# Mutating a nanobody against the toxin RelE

The target is the bacterial toxin RelE.

Target sequence: MSLTWNVILAETAKKQLAKLAKKNPQQAQQIIRYLKTLATLENPRDRGKGLVGDLSGMWRYRVGDYRIICHIDNGELLITALEIGHRREIYH

Starting nanobody, numbered sequentially and not by an antibody scheme: EVQLVESGGGLVKPGGSLRLSCAASGFTLEFDFMAWFRQAPGKEREFVSAIFFGGGTNYADSVKGRFTISRDNAKNSLYLQMNSLRAEDTAVYYCARGLIVGLSFPDPAFQYWGQGTLVTVSS

Predicted starting complex, target first:
Amino acid sequence: MSLTWNVILAETAKKQLAKLAKKNPQQAQQIIRYLKTLATLENPRDRGKGLVGDLSGMWRYRVGDYRIICHIDNGELLITALEIGHRREIYH
Amino acid sequence: EVQLVESGGGLVKPGGSLRLSCAASGFTLEFDFMAWFRQAPGKEREFVSAIFFGGGTNYADSVKGRFTISRDNAKNSLYLQMNSLRAEDTAVYYCARGLIVGLSFPDPAFQYWGQGTLVTVSS
């Protein structure tokens, strides 16, 4: 599998994913697969939605009832997952 | 408690191979930015290789094509396969865990290190 983008988890998202993995392992695995899929896309902005003021590179993805807030850095070909939360806890 | 324990170092002739292992405990290695560094006697510690969440990898130019970083998530372990070894690869090799706070990449703090494993490449 060819990877176009590198993905990292910031500490907040990592803790949220670890907590979710204990509570709902199937949902956590769906989120993990989604993030790995983003690494394979030619353009990760073909999915999800840009946030207001998206000159910052902020992007949101949906995985079931969960939302993933990311930063996309085209210069480094890097996607940083910043937050992972339930949709009731994140406005859109 | 976070711990990183390296193993697999030893004496090898030029052109030989070694596989280094790093056993991680106290955290889930898959979710982290993990790296290998090395330090030769009298020299600064230098970057060797890194692996990202999702499997992306990066290598120092001096090791590209000879070294392969990998991980086994079930064993919570990181590996460095070293082929075509040269005398200049002689060093103590360290496994390191990067701490990414917000948008601190590409300049992460490496706060967790193993004790290292010695690799000697000599005739």

All structures and effects described here are computed predictions, and none has been checked by experiment.

## 1. F31I and L99K

The first candidate carries F31I and L99K, and its predicted effect is strongly negative against the starting design, which serves as the reference until a candidate improves on it. In the reference, the binder's Phe31 in CDR1 rests against the target's Leu9, Lys14, Leu17 and Ile32, while Leu99 in CDR3 meets target Glu11.

The candidate cannot be placed reliably on RelE, so its own contacts are unknown. Isoleucine branches close to the backbone and may fit this largely hydrophobic patch poorly, but the new lysine could equally be responsible.

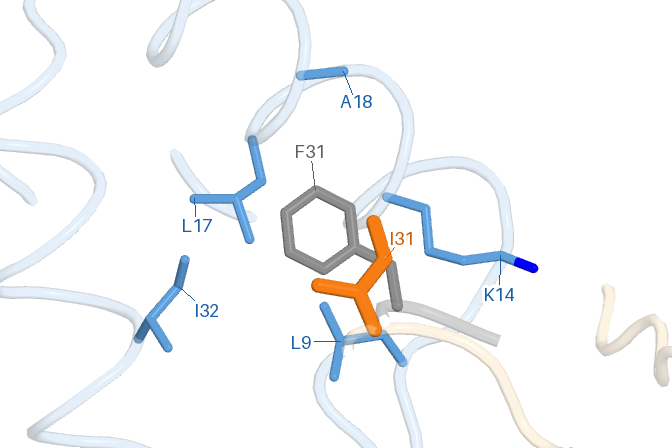
F31I near target Leu9, Lys14, Leu17 and Ile32, with the old side chain gray, the new one orange and target residues blue. Throughout, dashed lines are the polar contacts of just the one model drawn; some don't hold up in repeat predictions, and the text doesn't count them.

## 2. E30D and D32L

Together, E30D and D32L have a strongly negative predicted effect. Both original CDR1 residues form salt bridges, Glu30 with target Lys36 and Asp32 with target Lys14. No dependable pose emerges for the candidate. Aspartate keeps the charge at position 30 with less reach, and leucine removes it at 32, so both pairings may suffer.

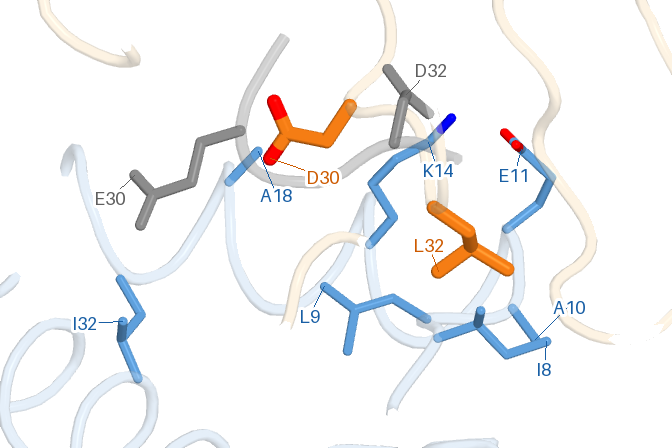
E30D and D32L overlaid on the reference pose, with target Glu11, Lys14 and Ile32.

## 3. F52Q and F53L

For F52Q with F53L, both in CDR2, the prediction is strongly negative. The binder's Phe52 covers the target's Asn6, Ile8 and Leu78. Its neighbor Phe53 makes a backbone hydrogen bond with target Val7 and nestles among Val7, Leu9, Ile32, Leu35 and Lys36. The new arrangement is uncertain, but losing both rings probably leaves much of this surface poorly covered.

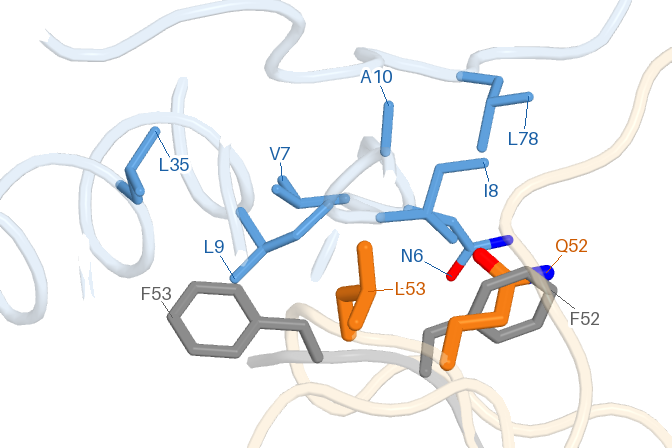
F52Q and F53L laid onto the reference pose, beside target Asn6, Val7, Ile8, Leu35 and Leu78.

## 4. F52V and G54W

Combining F52V with G54W gives a negative predicted effect. Valine is likely too short to span the target's Asn6, Ile8 and Leu78 as Phe52 does. The binder's Gly54 only grazes target Lys36, and tryptophan there could crowd the site or strain CDR2. Without a trustworthy pose, neither explanation can be checked.

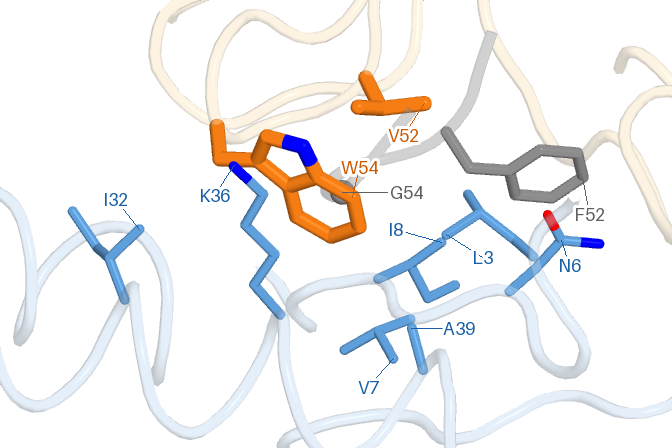
F52V and G54W with target Asn6, Ile8 and Lys36.

## 5. F53W and P106Y

The predicted effect of F53W plus P106Y is strongly negative. The binder's Phe53 sits between a target strand bearing Val7 and Leu9 and a helix bearing Ile32 and Leu35, where tryptophan may be too large. Pro106 has no consistent target contact, but replacing its rigid ring could reshape CDR3. The candidate's placement is unresolved.

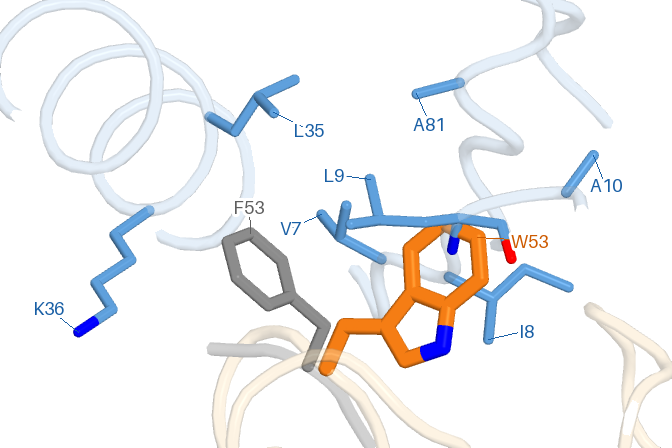
F53W superimposed on the reference pose, among target Val7, Leu9, Leu35 and Lys36.

## 6. F52M and F105E

F52M and F105E come out strongly negative in the prediction. In the reference, Phe52 of CDR2 and Phe105 of CDR3 converge on the target's Ile8 and Leu78. No reliable new contacts can be read, but glutamate would be costly to bury against these nonpolar residues, and flexible methionine may be a poor substitute for a flat ring.

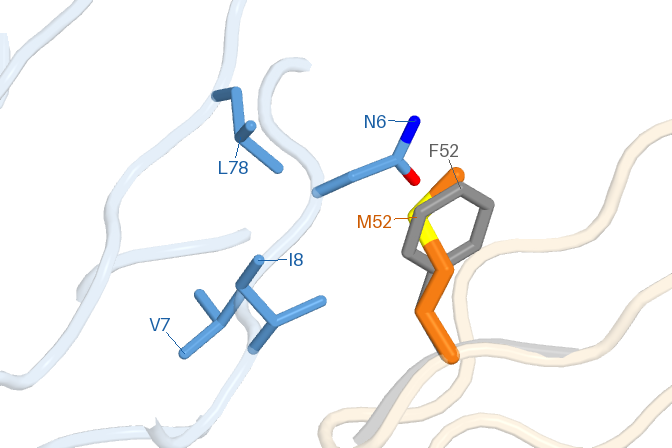
F52M overlaid on the reference pose, near target Asn6, Ile8 and Leu78.

## 7. G56D and L103Y

With G56D and L103Y, the predicted effect is large and negative. Gly56 in CDR2 just brushes target Asn6, whereas Leu103 in CDR3 lies against the target's His71, Thr80 and Leu82. The candidate finds no convincing pose. Tyrosine may be too bulky for that strand surface, or aspartate may disturb a loop shape that glycine permits.

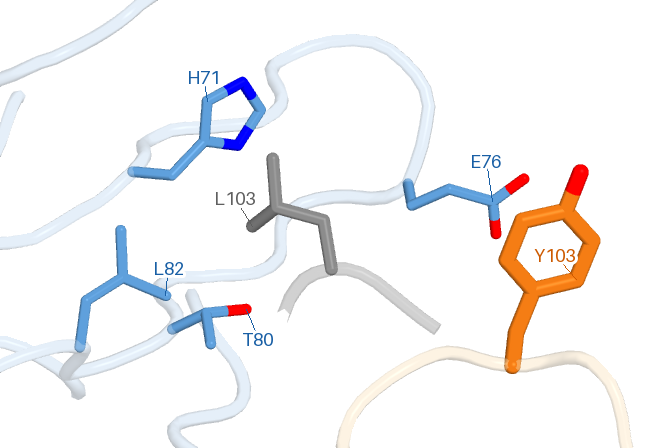
L103Y laid onto the reference pose, beside target His71, Thr80 and Leu82.

## 8. D32W and P106K

Pairing D32W with P106K has a strongly negative predicted effect. Tryptophan cannot reproduce the salt bridge from the binder's Asp32 to target Lys14, and lysine at 106 removes a proline that may steady CDR3. Either loss is a plausible cause, as the modelled complex is too uncertain to tell them apart.

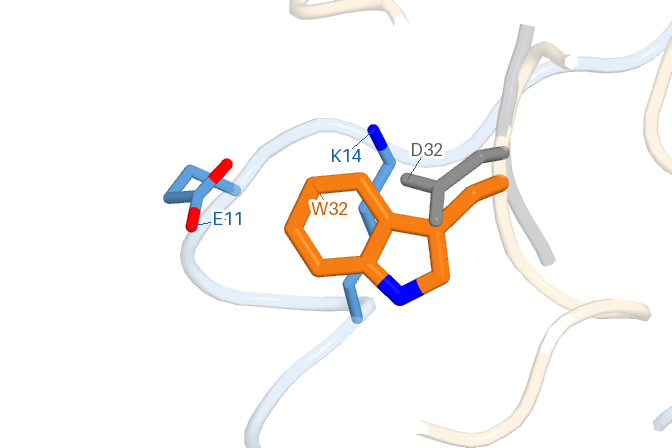
D32W with target Glu11 and Lys14.

## 9. F31M and G102M

The prediction for F31M and G102M is negative. Methionine is hydrophobic like the binder's Phe31, but its flexibility may make it settle less well against target Leu17 and Ile32. Gly102 in CDR3 lightly touches the target's Ala10, Thr80 and Leu82, and there may be little room for a side chain. Neither methionine can be located with confidence.

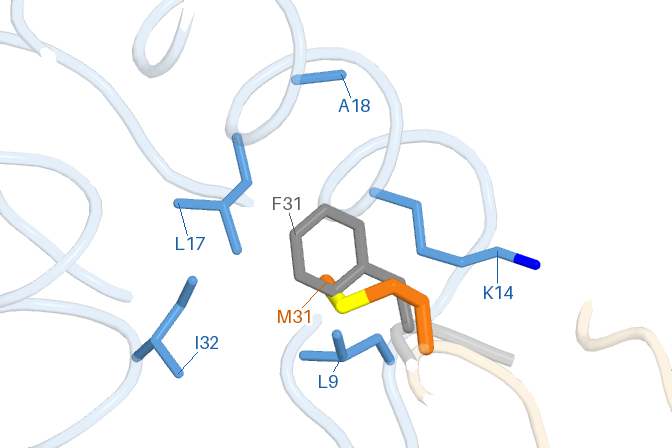
F31M beside target Leu9, Lys14, Leu17 and Ile32.

## 10. F52L and G56F

F52L together with G56F yields a strongly negative predicted effect. Leucine keeps position 52 nonpolar but gives up the ring that covers target Asn6, Ile8 and Leu78, while phenylalanine adds bulk where Gly56 hardly reaches Asn6. The pose is again unreliable. Every nonaromatic residue at 52 has fared poorly, which suggests that the ring matters, although each came with a second mutation.

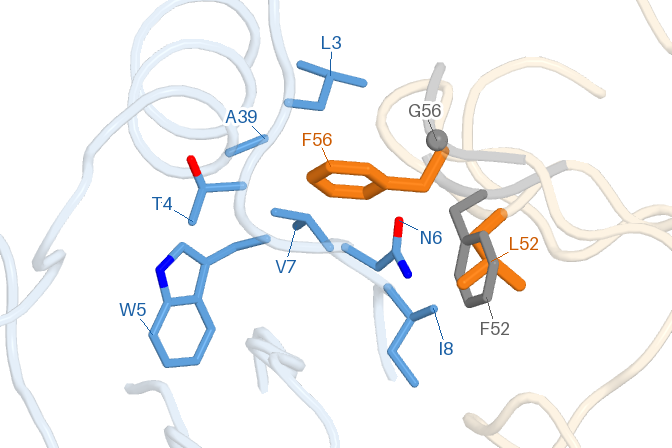
F52L and G56F superimposed on the reference pose, near target Trp5, Asn6 and Ile8.

## 11. L99N and L103D

For L99N and L103D, the predicted effect is strongly negative. These CDR3 leucines originally lean on the target, Leu99 on Glu11 and Leu103 on His71, Thr80 and Leu82. The candidate has no well-defined placement, but shorter, polar side chains would probably forfeit that packing, and aspartate would bring a charge next to target Leu82.

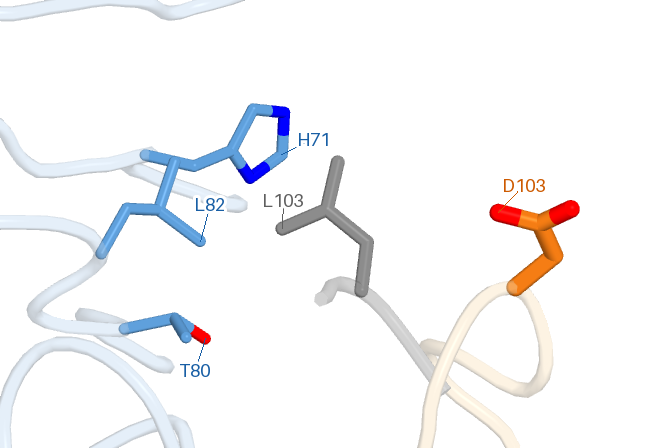
L103D overlaid on the reference pose, with target His71, Thr80 and Leu82.

## 12. F31L and F52Y

Combining F31L with F52Y gives a positive predicted effect, and this candidate becomes the reference. The binder's Leu31 keeps contact with target Lys14, Leu17 and Ile32 but no longer reaches Leu9. Tyr52 covers the same target residues as Phe52 did: Asn6, Ile8 and Leu78.

Position 31 can therefore do without a ring, while tyrosine fits the idea that position 52 prefers one. The contacts do not explain the gain, and neither mutation can be credited alone.

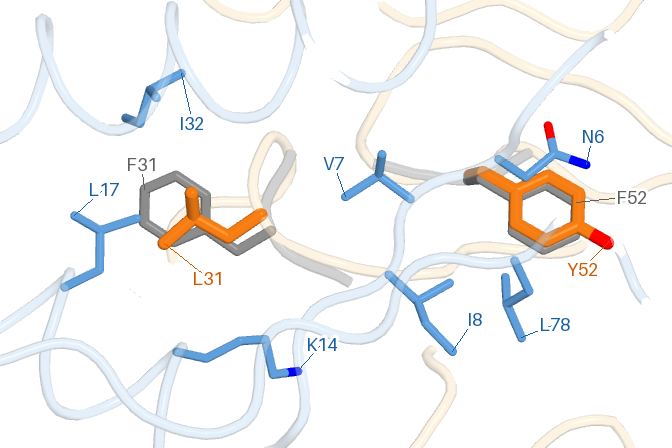
F31L and F52Y with target Asn6, Ile8, Lys14, Leu17, Ile32 and Leu78.

## 13. D32Y and L103D

Added to the new reference, D32Y and L103D have a strongly negative predicted effect. Tyrosine removes the charge that pairs the binder's Asp32 with target Lys14, and aspartate again replaces the leucine lying on target His71, Thr80 and Leu82. With no credible pose, the inference is that the lost salt bridge, the lost packing or both are to blame.

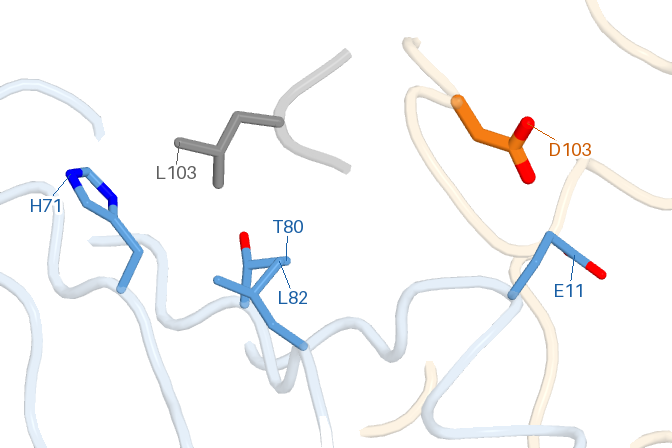
L103D laid onto the reference pose, near target Glu11, His71, Thr80 and Leu82.

## 14. F53E and V101A

A large negative effect is predicted for F53E with V101A. The binder's Val101 in CDR3 makes no steady contact, whereas Phe53 is surrounded by the target's Val7, Leu9, Ile32, Leu35 and Lys36. Glutamate might pair with that lysine, but the nonpolar neighbors would likely penalize its charge. Its actual position remains undetermined.

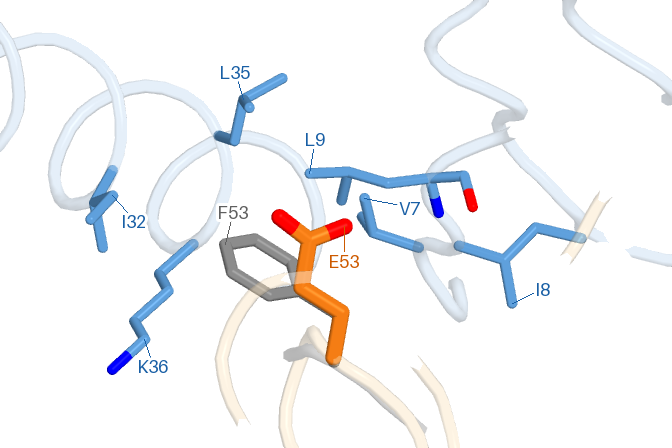
F53E superimposed on the reference pose, among target Val7, Leu9, Ile32, Leu35 and Lys36.

## 15. L31F and F53L

This candidate makes the reversion L31F alongside F53L, and the predicted effect is strongly negative. Its contacts cannot be trusted, but phenylalanine at 31 already fitted against target Leu17 and Ile32 in the starting design. Suspicion thus falls mainly on Leu53, which may underfill the space between target Val7 and Leu35.

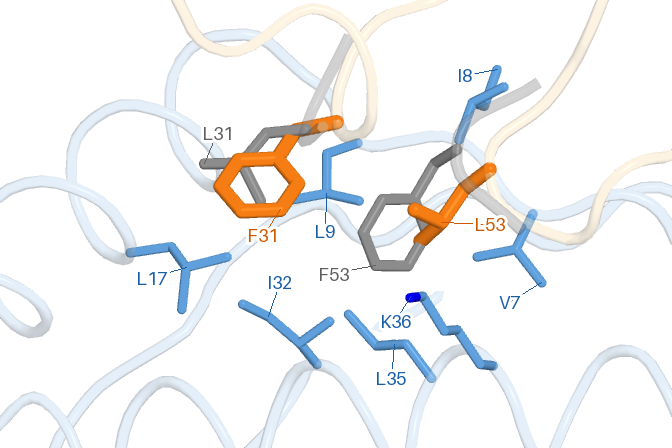
L31F and F53L with target Val7, Leu9, Leu17, Ile32 and Leu35.

## 16. D32G and F53M

D32G and F53M are strongly negative in their joint predicted effect. Glycine has no side chain to offer target Lys14, and methionine lacks the broad face that Phe53 presents to target Leu9, Ile32 and Leu35. Although no firm pose is available, the result fits a need for an acid at 32 and a particular shape at 53.

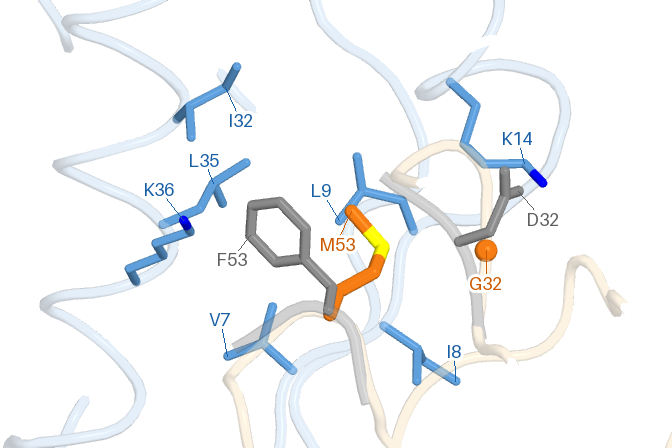
D32G and F53M overlaid on the reference pose, with target Val7, Lys14, Ile32 and Leu35.

## 17. D32E and L103I

With D32E and L103I, the predicted effect is strongly positive, and both mutations join the reference. The binder's Glu32 retains the packing and salt bridge with target Lys14 and remains near the like-charged Glu11. Ile103 keeps contact with target His71 but loses Thr80 and Leu82. Elsewhere, the binder's Ile100 gains a further backbone hydrogen bond to target Glu11.

The longer acid may reach the lysine more comfortably, or CDR3 may settle better around isoleucine. The two mutations arrive together, so their contributions cannot be separated.

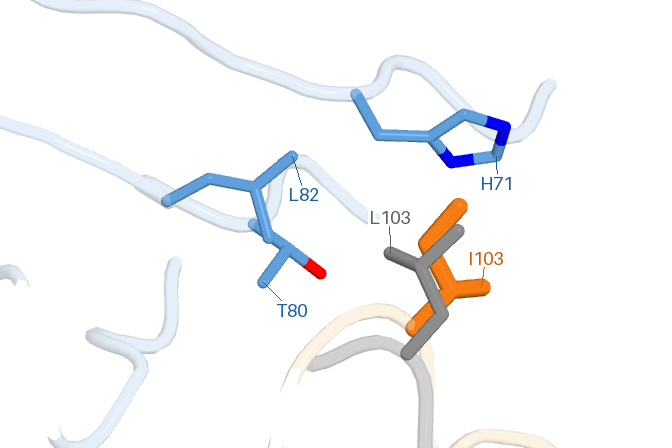
L103I beside target His71, Thr80 and Leu82.

## 18. I100K and P106Y

The predicted effect of I100K and P106Y is strongly negative, so the reference stands. The binder's Ile100 rests on target Ile8 and Ala10 while its backbone bonds to Glu11, and Pro106 only skims target Glu76. The candidate cannot be positioned reliably. Lysine may force a charge onto a nonpolar patch and unsettle the backbone pairing, though losing the proline could also matter.

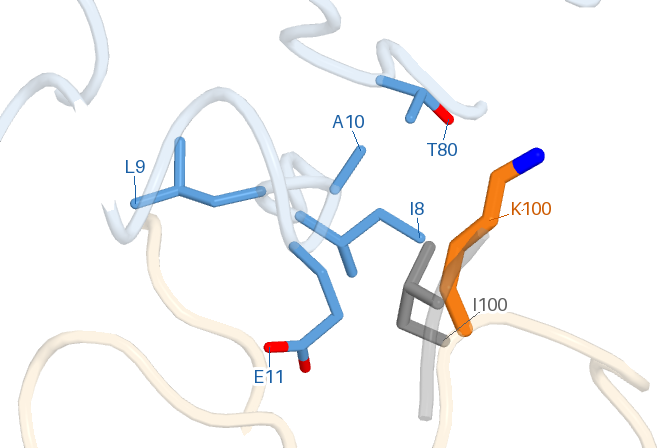
I100K with target Ile8, Ala10 and Glu11.

## The resulting design and what RelE favors

Candidate 17 is the best overall. It carries F31L, D32E, F52Y and L103I, with a confidently modelled interface and a strongly positive predicted effect relative to the start.

Final sequence: EVQLVESGGGLVKPGGSLRLSCAASGFTLELEFMAWFRQAPGKEREFVSAIYFGGGTNYADSVKGRFTISRDNAKNSLYLQMNSLRAEDTAVYYCARGLIVGISFPDPAFQYWGQGTLVTVSS

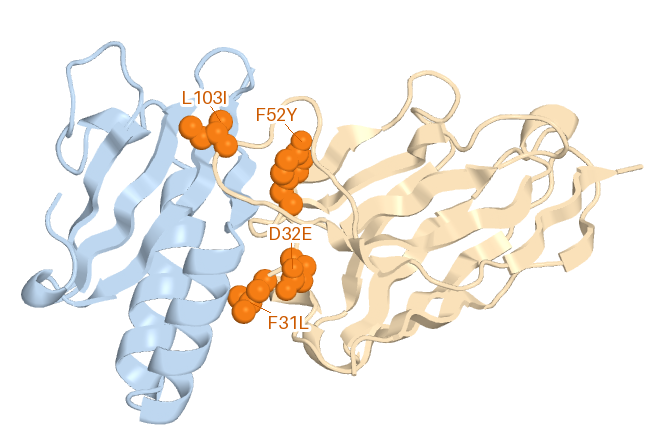
The whole final complex, with RelE pale blue, the nanobody pale orange and the side chains of F31L, D32E, F52Y and L103I as orange spheres.

The predictions favor a binder that makes backbone hydrogen bonds to the target's Val7 and Glu11, through Phe53 and Ile100 respectively, and surrounds them with nonpolar packing. Phenylalanine at 53 appears to suit the space between strand and helix. Target Ile8 is a hub, met by the binder's Phe33, Tyr52, Ile100 and Phe105, with an aromatic ring apparently preferred at 52. Medium-sized aliphatic side chains serve at 31, against target Leu17 and Ile32, at 99, against Glu11, and at 103, against His71. Acids at 30 and 32 pair with target Lys36 and Lys14, and the best design uses glutamate at both.

Because mutations came in pairs, advice about any single position is an inference. The predictions disfavor replacing Phe53, removing the ring at 52 or the acid at 32, and putting charges at 99, 100, 103 or 105. Candidates that replace glycine at 54, 56 or 102, or proline at 106, also fare poorly. The predicted gains come from conservative mutations that keep each site's chemistry while adjusting its reach or shape.